# Side-chain swaps in a minibinder against a DUF2513 domain-containing protein

Target, a DUF2513 domain-containing protein from Gammaproteobacteria (possibly a single domain of it): MSDNIKKFDELVARIFEKLYSEFPKQVVLNPCELMDCEGEPSTDCAGGFIDPLSKEENEFFSYTLSWLYESGYLIGKFGGAWNSRMTLSLQGLQLLKSVPSSVESNETLGEQLKDAVKKGSKESAANLVREALNANNIMNLLASVFN

Starting minibinder, 94 residues: SNFEILARGMPFETNNGYQWLRAVQRDVRRILRDVERGRMSPAEGREYLRNLADRSDELAEADRRANTPEYDLSADIADLRELARLLRRLAAEL

Here is the predicted structure of the unmutated complex.
Amino acid sequence: MSDNIKKFDELVARIFEKLYSEFPKQVVLNPCELMDCEGEPSTDCAGGFIDPLSKEENEFFSYTLSWLYESGYLIGKFGGAWNSRMTLSLQGLQLLKSVPSSVESNETLGEQLKDAVKKGSKESAANLVREALNANNIMNLLASVFN
Amino acid sequence: SNFEILARGMPFETNNGYQWLRAVQRDVRRILRDVERGRMSPAEGREYLRNLADRSDELAEADRRANTPEYDLSADIADLRELARLLRRLAAEL
């Protein structure tokens, strides 16, 4: 699997877990927390914002969040990496309240993501997201073809 | 004072200003310490604080333009305007 898709799935898992755990609160997302980056935002004497993220990290977070927002998984205000305030949309909540078919437990996807993130298992969290997004896309395609 | 409330990290849940508010709160403490210890002149400190206030007002104006009945940003705007007011007051006292 491509390294960027793996990183995407890992970040989406962290975003979904955070929003699921805080639902229905609108959350100001912190990219340093969600990507495990060191540093804190700061200012300069001209009133500028000093981003602790590299350009690449900022763009990756912004693009990932934009994708989730435009795909209909999130509602709220998109403001790039540092100024976005989001909660789960109906579609996002329904996804996270579903029970993955590949698991013989009655735990929802959201609960399983919470466990994976708590244990620090980035691979397990990413696999849960990848399978859920793939299954959701297939179901939407079948509905459009047969309805 | 209002600065003490700001410096204690009062939780703001505003969209465009939250990380900005956190960064400013920490950096204001550093600015004041640096002026006190002579690492930064009072004139440099005042200009820094005024520039932070100007930026806070710019963020509040962006929120005002984005404000809709569906996405109420009134609290966000108020927090950023209050921050700008406090920063200018502090600059005047420095």
């Amino acid at each position: 699997m491509s390294d960027n898709i793996k990183k995407f799935d890992e970040l989406v898992a962290r975003i979904f877990e955070k929003l699921y755990s805080e639902f229905p609160k609108q959350v100001v997302l912190n990219p340093c927390e969600l990507m495990d980056c060191e540093g804190e935002p700061s200012t300069d004497c001209a009133g500028g914002f000093i981003d602790p993220l590299s350009k690449e990290e900022n763009e990756f977070f912004s693009y990932t969040l934009s994708w989730l927002y435009e795909s209909g998984y999130l509602i709220g205000k998109f403001g790039g990496a540092w100024n976005s305030r989001m909660t789960l949309s109906l579609q996002g909540l329904q996804l996270l309240k579903s029970v993955p078919s590949s698991v013989e437990s009655n735990e929802t996807l959201g609960e399983q993501l919470k466990d994976a993130v708590k244990k620090g298992s980035k691979e397990s969290a990413a696999n849960l997201v990848r399978e859920a997004l793939n299954a959701n896309n297939i179901m939407n395609l079948l509905a459009s073809v047969f309805n | 004072s209002n600065f003490e409330i700001l410096a204690r990290g009062m939780p703001f849940e505003t969209n465009n200003g939250y990380q900005w508010l956190r960064a400013v709160q920490r950096d204001v403490r550093r600015i004041l310490r640096d002026v006190e210890r002579g690492r930064m002149s009072p004139a440099e400190g005042r200009e820094y604080l005024r520039n932070l206030a100007d930026r806070s007002d710019e963020l509040a104006e962006a929120d005002r333009r984005a404000n809709t009945p569906e996405y109420d940003l009134s609290a966000d705007i108020a927090d950023l305007r209050e921050l700008a007011r406090l920063l200018r007051r502090l600059a005047a006292e420095l």

The site centered on target residues Glu40 to Phe49. In the starting model, binder Asp27 and Tyr48 hydrogen-bonded to target Thr43, while binder Trp20 and Leu52 rested against it. Elsewhere, binder Tyr18 and Gln19 met the target's hydrophobic Val28 and Trp82, and binder Leu73 and Asp76 reached its basic Lys77 and Arg85.

All structures and binding effects described here were computed rather than measured. Each step applied one or more swaps to the parent sequence, meaning the best design up to that point, and was judged against it.

## Step 1: Tyr48 to Trp

Swapping Tyr48 to Trp, in the binder's third helix, was predicted to impair binding. The tyrosine had hydrogen-bonded to the backbone and side chain of target Thr43 and lain along Thr43, Asp44 and Cys45. The variant could not be placed reliably on the target. Tryptophan is bulkier and lacks the hydroxyl, so it probably could not reproduce that polar fit. Tyr48 stayed.

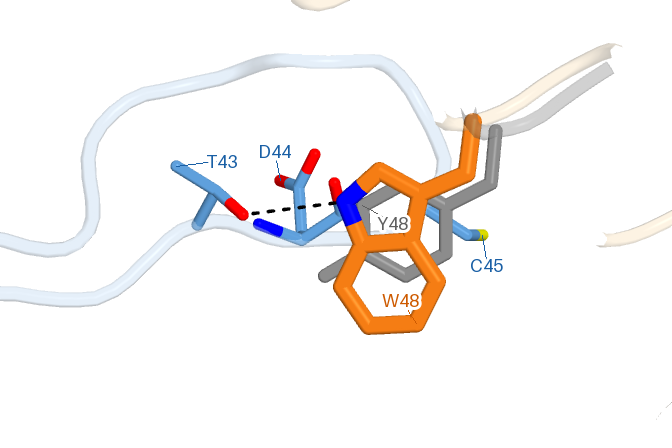
Tyr48 to Trp, with the old side chain in gray, the new one in orange, and target Thr43, Asp44 and Cys45 in blue. Throughout, dashed lines are the polar contacts of just the one model drawn; the discussion ignores those that don't recur across predictions.

## Step 2: Asn15 to Tyr

The swap of Asn15 to Tyr was predicted to be very harmful and was dropped. In the loop before the binder's second helix, the asparagine had only grazed target Asn83, and no dependable model of the complex emerged with tyrosine. So light a contact does not explain the result, though a large ring may have crowded the interface or distorted the loop.

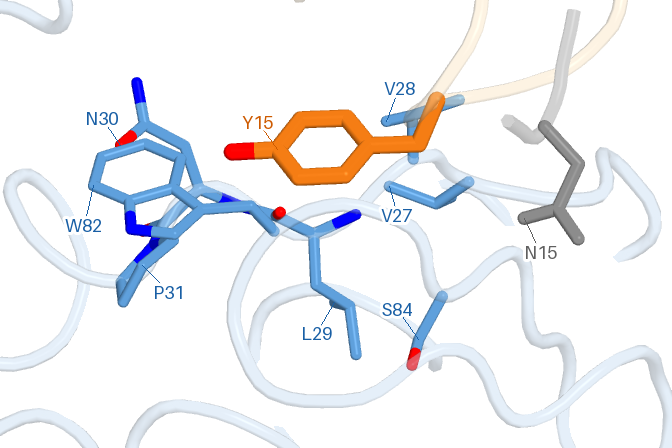
Asn15 to Tyr, overlaid on the parent's pose, near target residues including Val28, Asn30 and Trp82.

## Step 3: Glu13 to Lys

Changing Glu13 to Lys, in the same binder loop, was expected to reduce affinity sharply. The glutamate had no lasting contact with the target, and the variant's placement was uncertain, so the contacts offer no explanation. One possibility is that a positive charge was unwelcome near target Lys25 and Arg85. The parent sequence was kept.

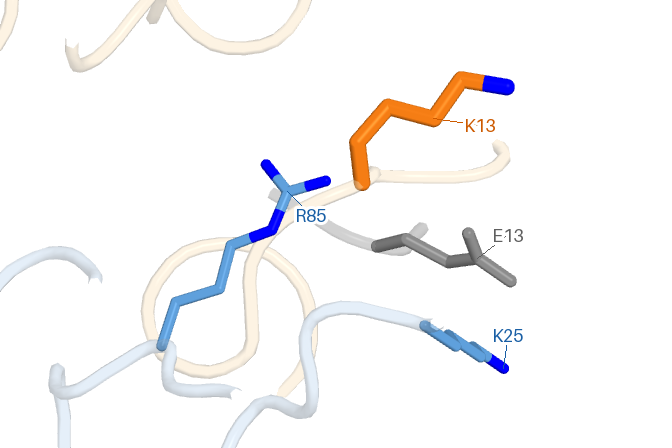
Glu13 to Lys, superimposed on the parent's pose, with target Lys25 and Arg85.

## Step 4: Leu52 to Gln and Leu73 to Phe

Together, Leu52 to Gln and Leu73 to Phe were predicted to destabilize the complex. Leu52, in the binder's third helix, had sat against target Thr43, and Leu73, in the following loop, against target Lys77. The variant had no well-defined bound position. Glutamine may have removed nonpolar cover from the threonine, or phenylalanine may have fitted poorly beside the lysine. Their effects could not be separated, and both leucines remained.

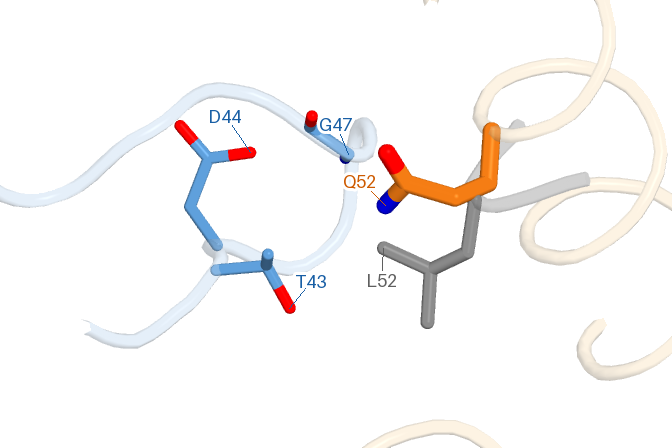
Leu52 to Gln beside target Thr43, Asp44 and Gly47.

## Step 5: Asn16 to Gly

Swapping Asn16 to Gly was predicted to improve binding. This binder loop residue had brushed target Lys77 and Asn83. The glycine made only glancing contact with target Arg85, and the binder shifted its position on the target. The benefit therefore seems indirect: with no side chain and a wider range of backbone angles, glycine may have let the surrounding interface settle better. Gly16 became part of the parent sequence.

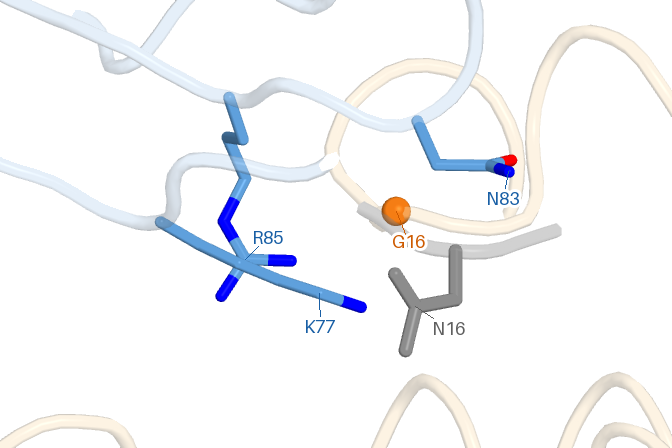
Asn16 to Gly with target Lys77, Asn83 and Arg85.

## Step 6: Glu13 to Tyr and Gln19 to Ile

The pairing of Glu13 to Tyr with Gln19 to Ile was predicted to impair binding severely. Binder Glu13 still had no stable partner on the target, while Gln19, in the second helix, had leaned on target Trp82. The new contacts could not be modelled with confidence. Losing the negative charge may have mattered, as suspected in step 3, or the β-branched isoleucine may have suited the helix poorly. Neither swap was isolated or kept.

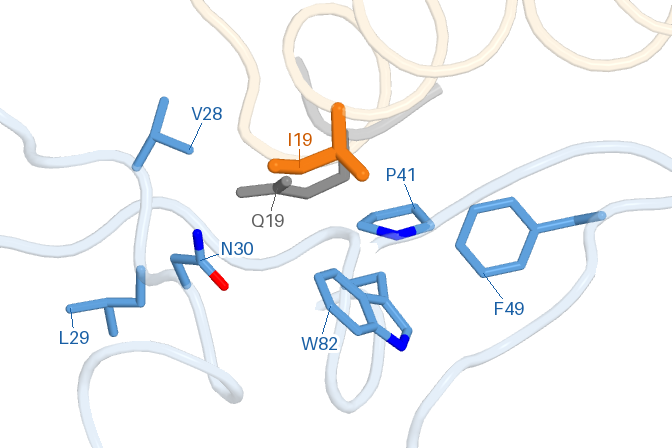
Gln19 to Ile among target residues including Val28, Pro41, Phe49 and Trp82.

## Step 7: Ile5 to Glu

Ile5 to Glu, in the binder's first helix, was predicted to destabilize the complex greatly. The isoleucine had made no persistent contact with the target, yet the variant lacked a credible binding arrangement. The interface contacts do not account for this. A charge in place of a hydrophobic side chain may have disturbed the binder's own fold. Ile5 was retained.

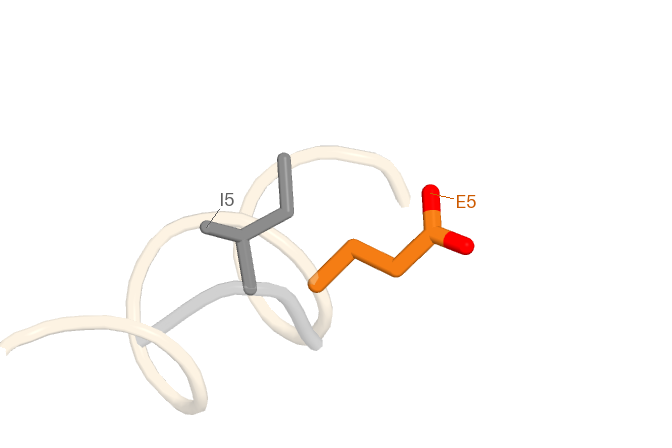
Ile5 to Glu, overlaid on the parent's pose, with no target residue near enough to show.

## Step 8: Gln19 to Phe

Changing Gln19 to Phe was expected to enhance affinity. Where the binder's glutamine had rested only on target Trp82, the phenylalanine kept that contact and also reached target Val28, Leu29 and Asn30. A flat, nonpolar ring plausibly covered this largely hydrophobic patch better than a flexible amide could. Phe19 was carried forward alongside Gly16.

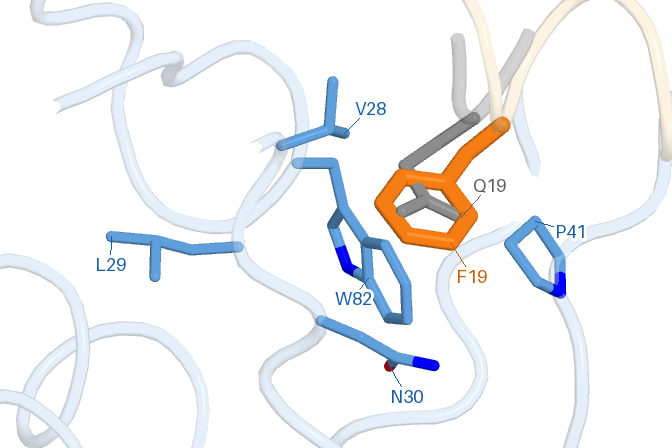
Gln19 to Phe with target Val28, Leu29, Asn30, Pro41 and Trp82.

## Step 9: Tyr18 to His and Asp63 to Asn

Made together, Tyr18 to His and Asp63 to Asn were predicted to be highly harmful. In the parent sequence, Tyr18 of the second helix lay against target Val28, and Asp63 of the third helix by now formed a salt bridge with target Lys77. No trustworthy pose was obtained for the variant. The smaller, more polar histidine may have covered the valine poorly, or the lost charge may have mattered; this step alone could not say which. Both swaps were discarded.

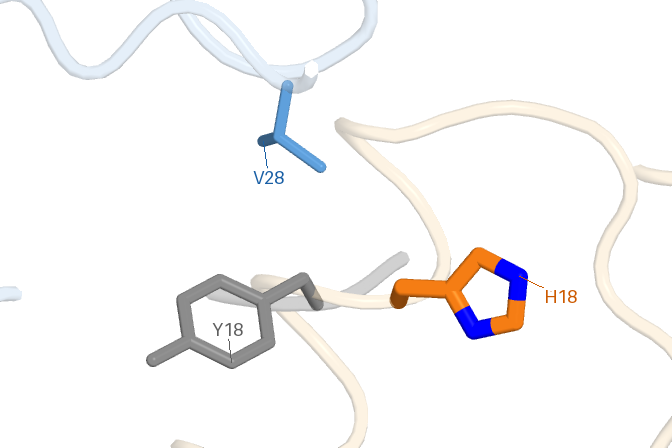
Tyr18 to His next to target Val28.

## Step 10: Leu52 to Tyr and Tyr71 to Thr

Combining Leu52 to Tyr with Tyr71 to Thr was expected to reduce affinity greatly. Binder Leu52 had touched target Thr43, and Tyr71, in the loop before the fourth helix, had lain on target Gly76. How the variant would sit was unresolved. A tyrosine at position 52 could have crowded the hydrogen bonds around Thr43, but the loop swap may also have contributed. The parent sequence was unchanged.

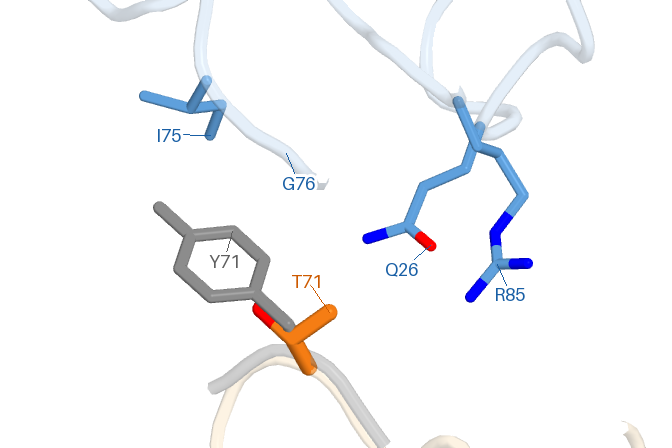
Tyr71 to Thr, superimposed on the parent's pose, with target Gln26, Ile75, Gly76 and Arg85.

## Step 11: Tyr48 to Met and Asp76 to Pro

Tyr48 to Met with Asp76 to Pro was predicted to destabilize the complex severely, and neither swap was adopted. Although the variant gave no reliable structure of the complex, chemistry suggests a cost for each. Methionine cannot replace the tyrosine's hydrogen bonds to target Thr43. Proline cannot keep the aspartate's salt bridge to target Arg85, and it may also have strained the binder's fourth helix.

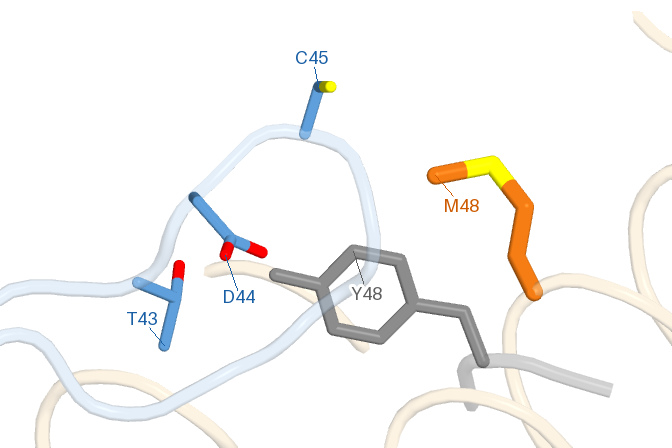
Tyr48 to Met alongside target Thr43, Asp44 and Cys45.

## Step 12: Asp63 to Tyr

Swapping Asp63 to Tyr was predicted to impair binding by a wide margin. It removed the binder's salt bridge from this position to target Lys77 and left the bound arrangement in doubt. The cause could have been the missing charge, the loss of a short polar partner for the lysine, or the bulk of the ring. Asp63 stayed.

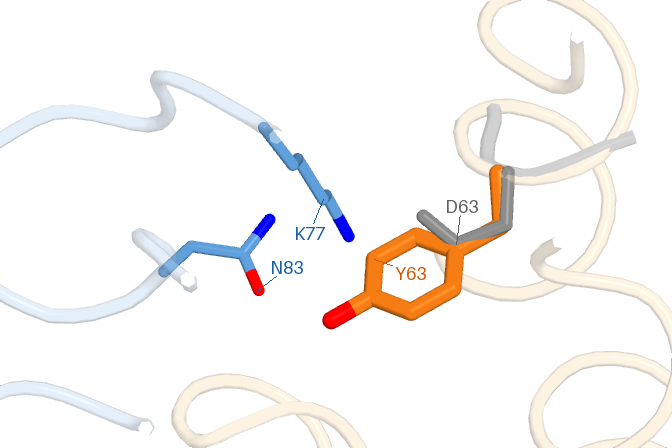
Asp63 to Tyr, overlaid on the parent's pose, near target Lys77 and Asn83.

## Step 13: Asp63 to Asn

On its own, Asp63 to Asn was predicted to be harmless, with no clear gain, so the parent sequence kept its aspartate. The salt bridge to target Lys77 gave way to a hydrogen bond with the same residue. A neutral side chain of similar shape apparently sufficed, suggesting that the trouble with tyrosine lay in its size or geometry more than in the lost charge.

This also clarified step 9, which had the same parent sequence. The large predicted loss there most likely came from Tyr18 to His, either alone or in combination with the asparagine.

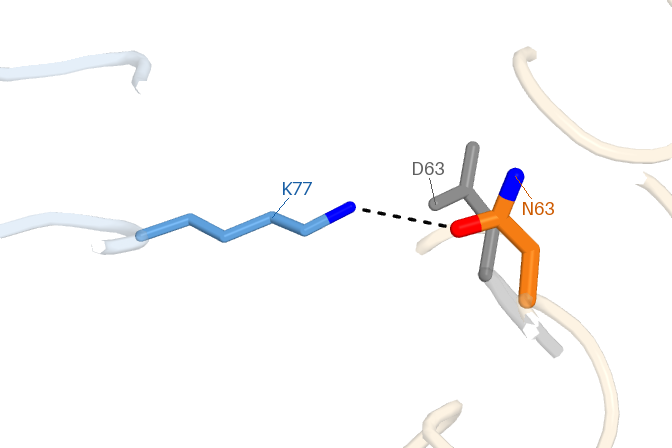
Asp63 to Asn beside target Lys77.

## Step 14: Thr14 to Ser and Tyr71 to Val

Together, Thr14 to Ser and Tyr71 to Val were predicted to stabilize the complex. Binder Thr14 had skimmed target Val28 and Arg85, whereas the serine held no regular contact. At binder position 71, the tyrosine's contact with target Gly76 was replaced by valine resting against Lys77. The backbone of binder Gly17 also gained a hydrogen bond to target Asn83.

Smaller side chains may have allowed both loops to seat better, though neither swap can be credited alone. Both entered the parent sequence.

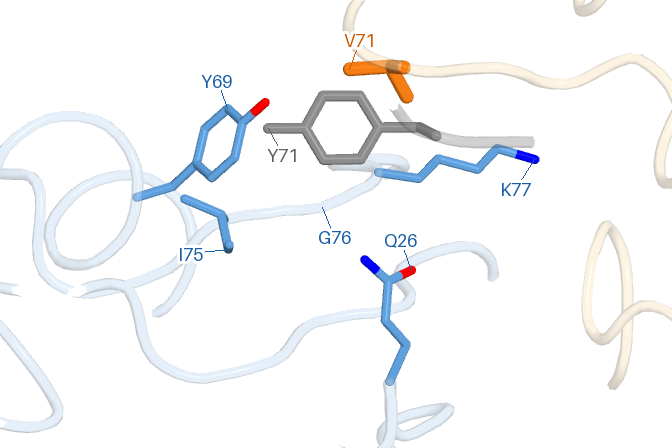
Tyr71 to Val with target Gln26, Tyr69, Ile75, Gly76 and Lys77.

## Step 15: Phe19 to Gln

Returning Phe19 to Gln was expected to reduce affinity steeply. In the parent sequence, the ring spanned target Val28, Leu29, Asn30, Pro41 and Trp82; with glutamine restored, the binder could no longer be positioned with confidence. This agreed with step 8 and suggested that the aromatic packing still mattered after the loop swaps. Phe19 was kept.

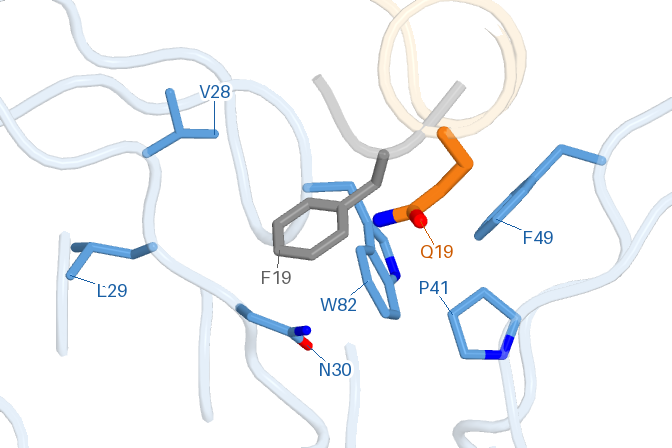
Phe19 to Gln among target Val28, Leu29, Asn30, Pro41, Phe49 and Trp82.

## The resulting design

The best design overall carried Thr14 to Ser, Asn16 to Gly, Gln19 to Phe and Tyr71 to Val. Together these were predicted to improve binding greatly over the start, and the interface was modelled with confidence.

Final sequence: SNFEILARGMPFESNGGYFWLRAVQRDVRRILRDVERGRMSPAEGREYLRNLADRSDELAEADRRANTPEVDLSADIADLRELARLLRRLAAEL

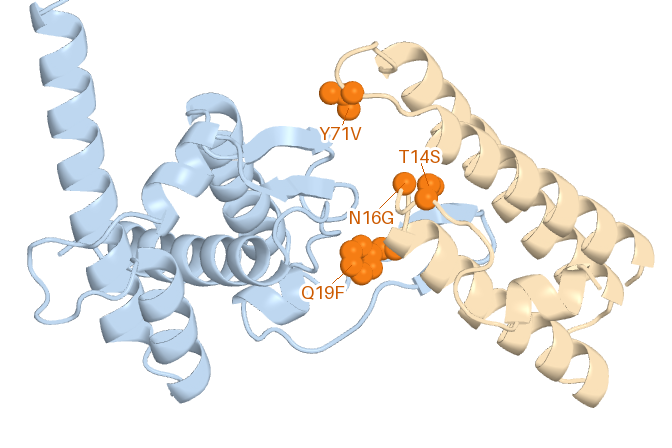
The whole final complex, with the target in pale blue, the binder in pale orange, and side chains that differ from the start as orange spheres.

## What this target wants from a binder

The predictions favored an aromatic ring at binder position 19, over the target patch around Val28 and Trp82. Single swaps in both directions supported phenylalanine over glutamine. Next to it, indirect evidence favored Tyr18 over histidine.

Around target Thr43, the favored arrangement combined hydrogen bonds from binder Asp27 and Tyr48 with nonpolar packing from Trp20 and Leu52. Every variant altering Tyr48 or Leu52 fared worse, although only Tyr48 to Trp was tried alone. Binder Ala23 against target Pro41 and Ser42, Arg26 paired with target Glu40, and Asn51 bonded to the backbone of target Cys45 completed this region, but were never varied.

At target Lys77 and Arg85, the best model used acidic binder residues, Asp63 and Asp76, with aliphatic Val71 and Leu73 against the lysine. Position 63 accepted either aspartate or asparagine. In the loop before the second helix, the predictions favored Gly16 and, jointly with Val71, Ser14.

They argued against tyrosine at binder positions 15 and 63, tryptophan at 48, lysine at 13 and glutamate at 5. Having little or no contact with the target did not make a position safe to change.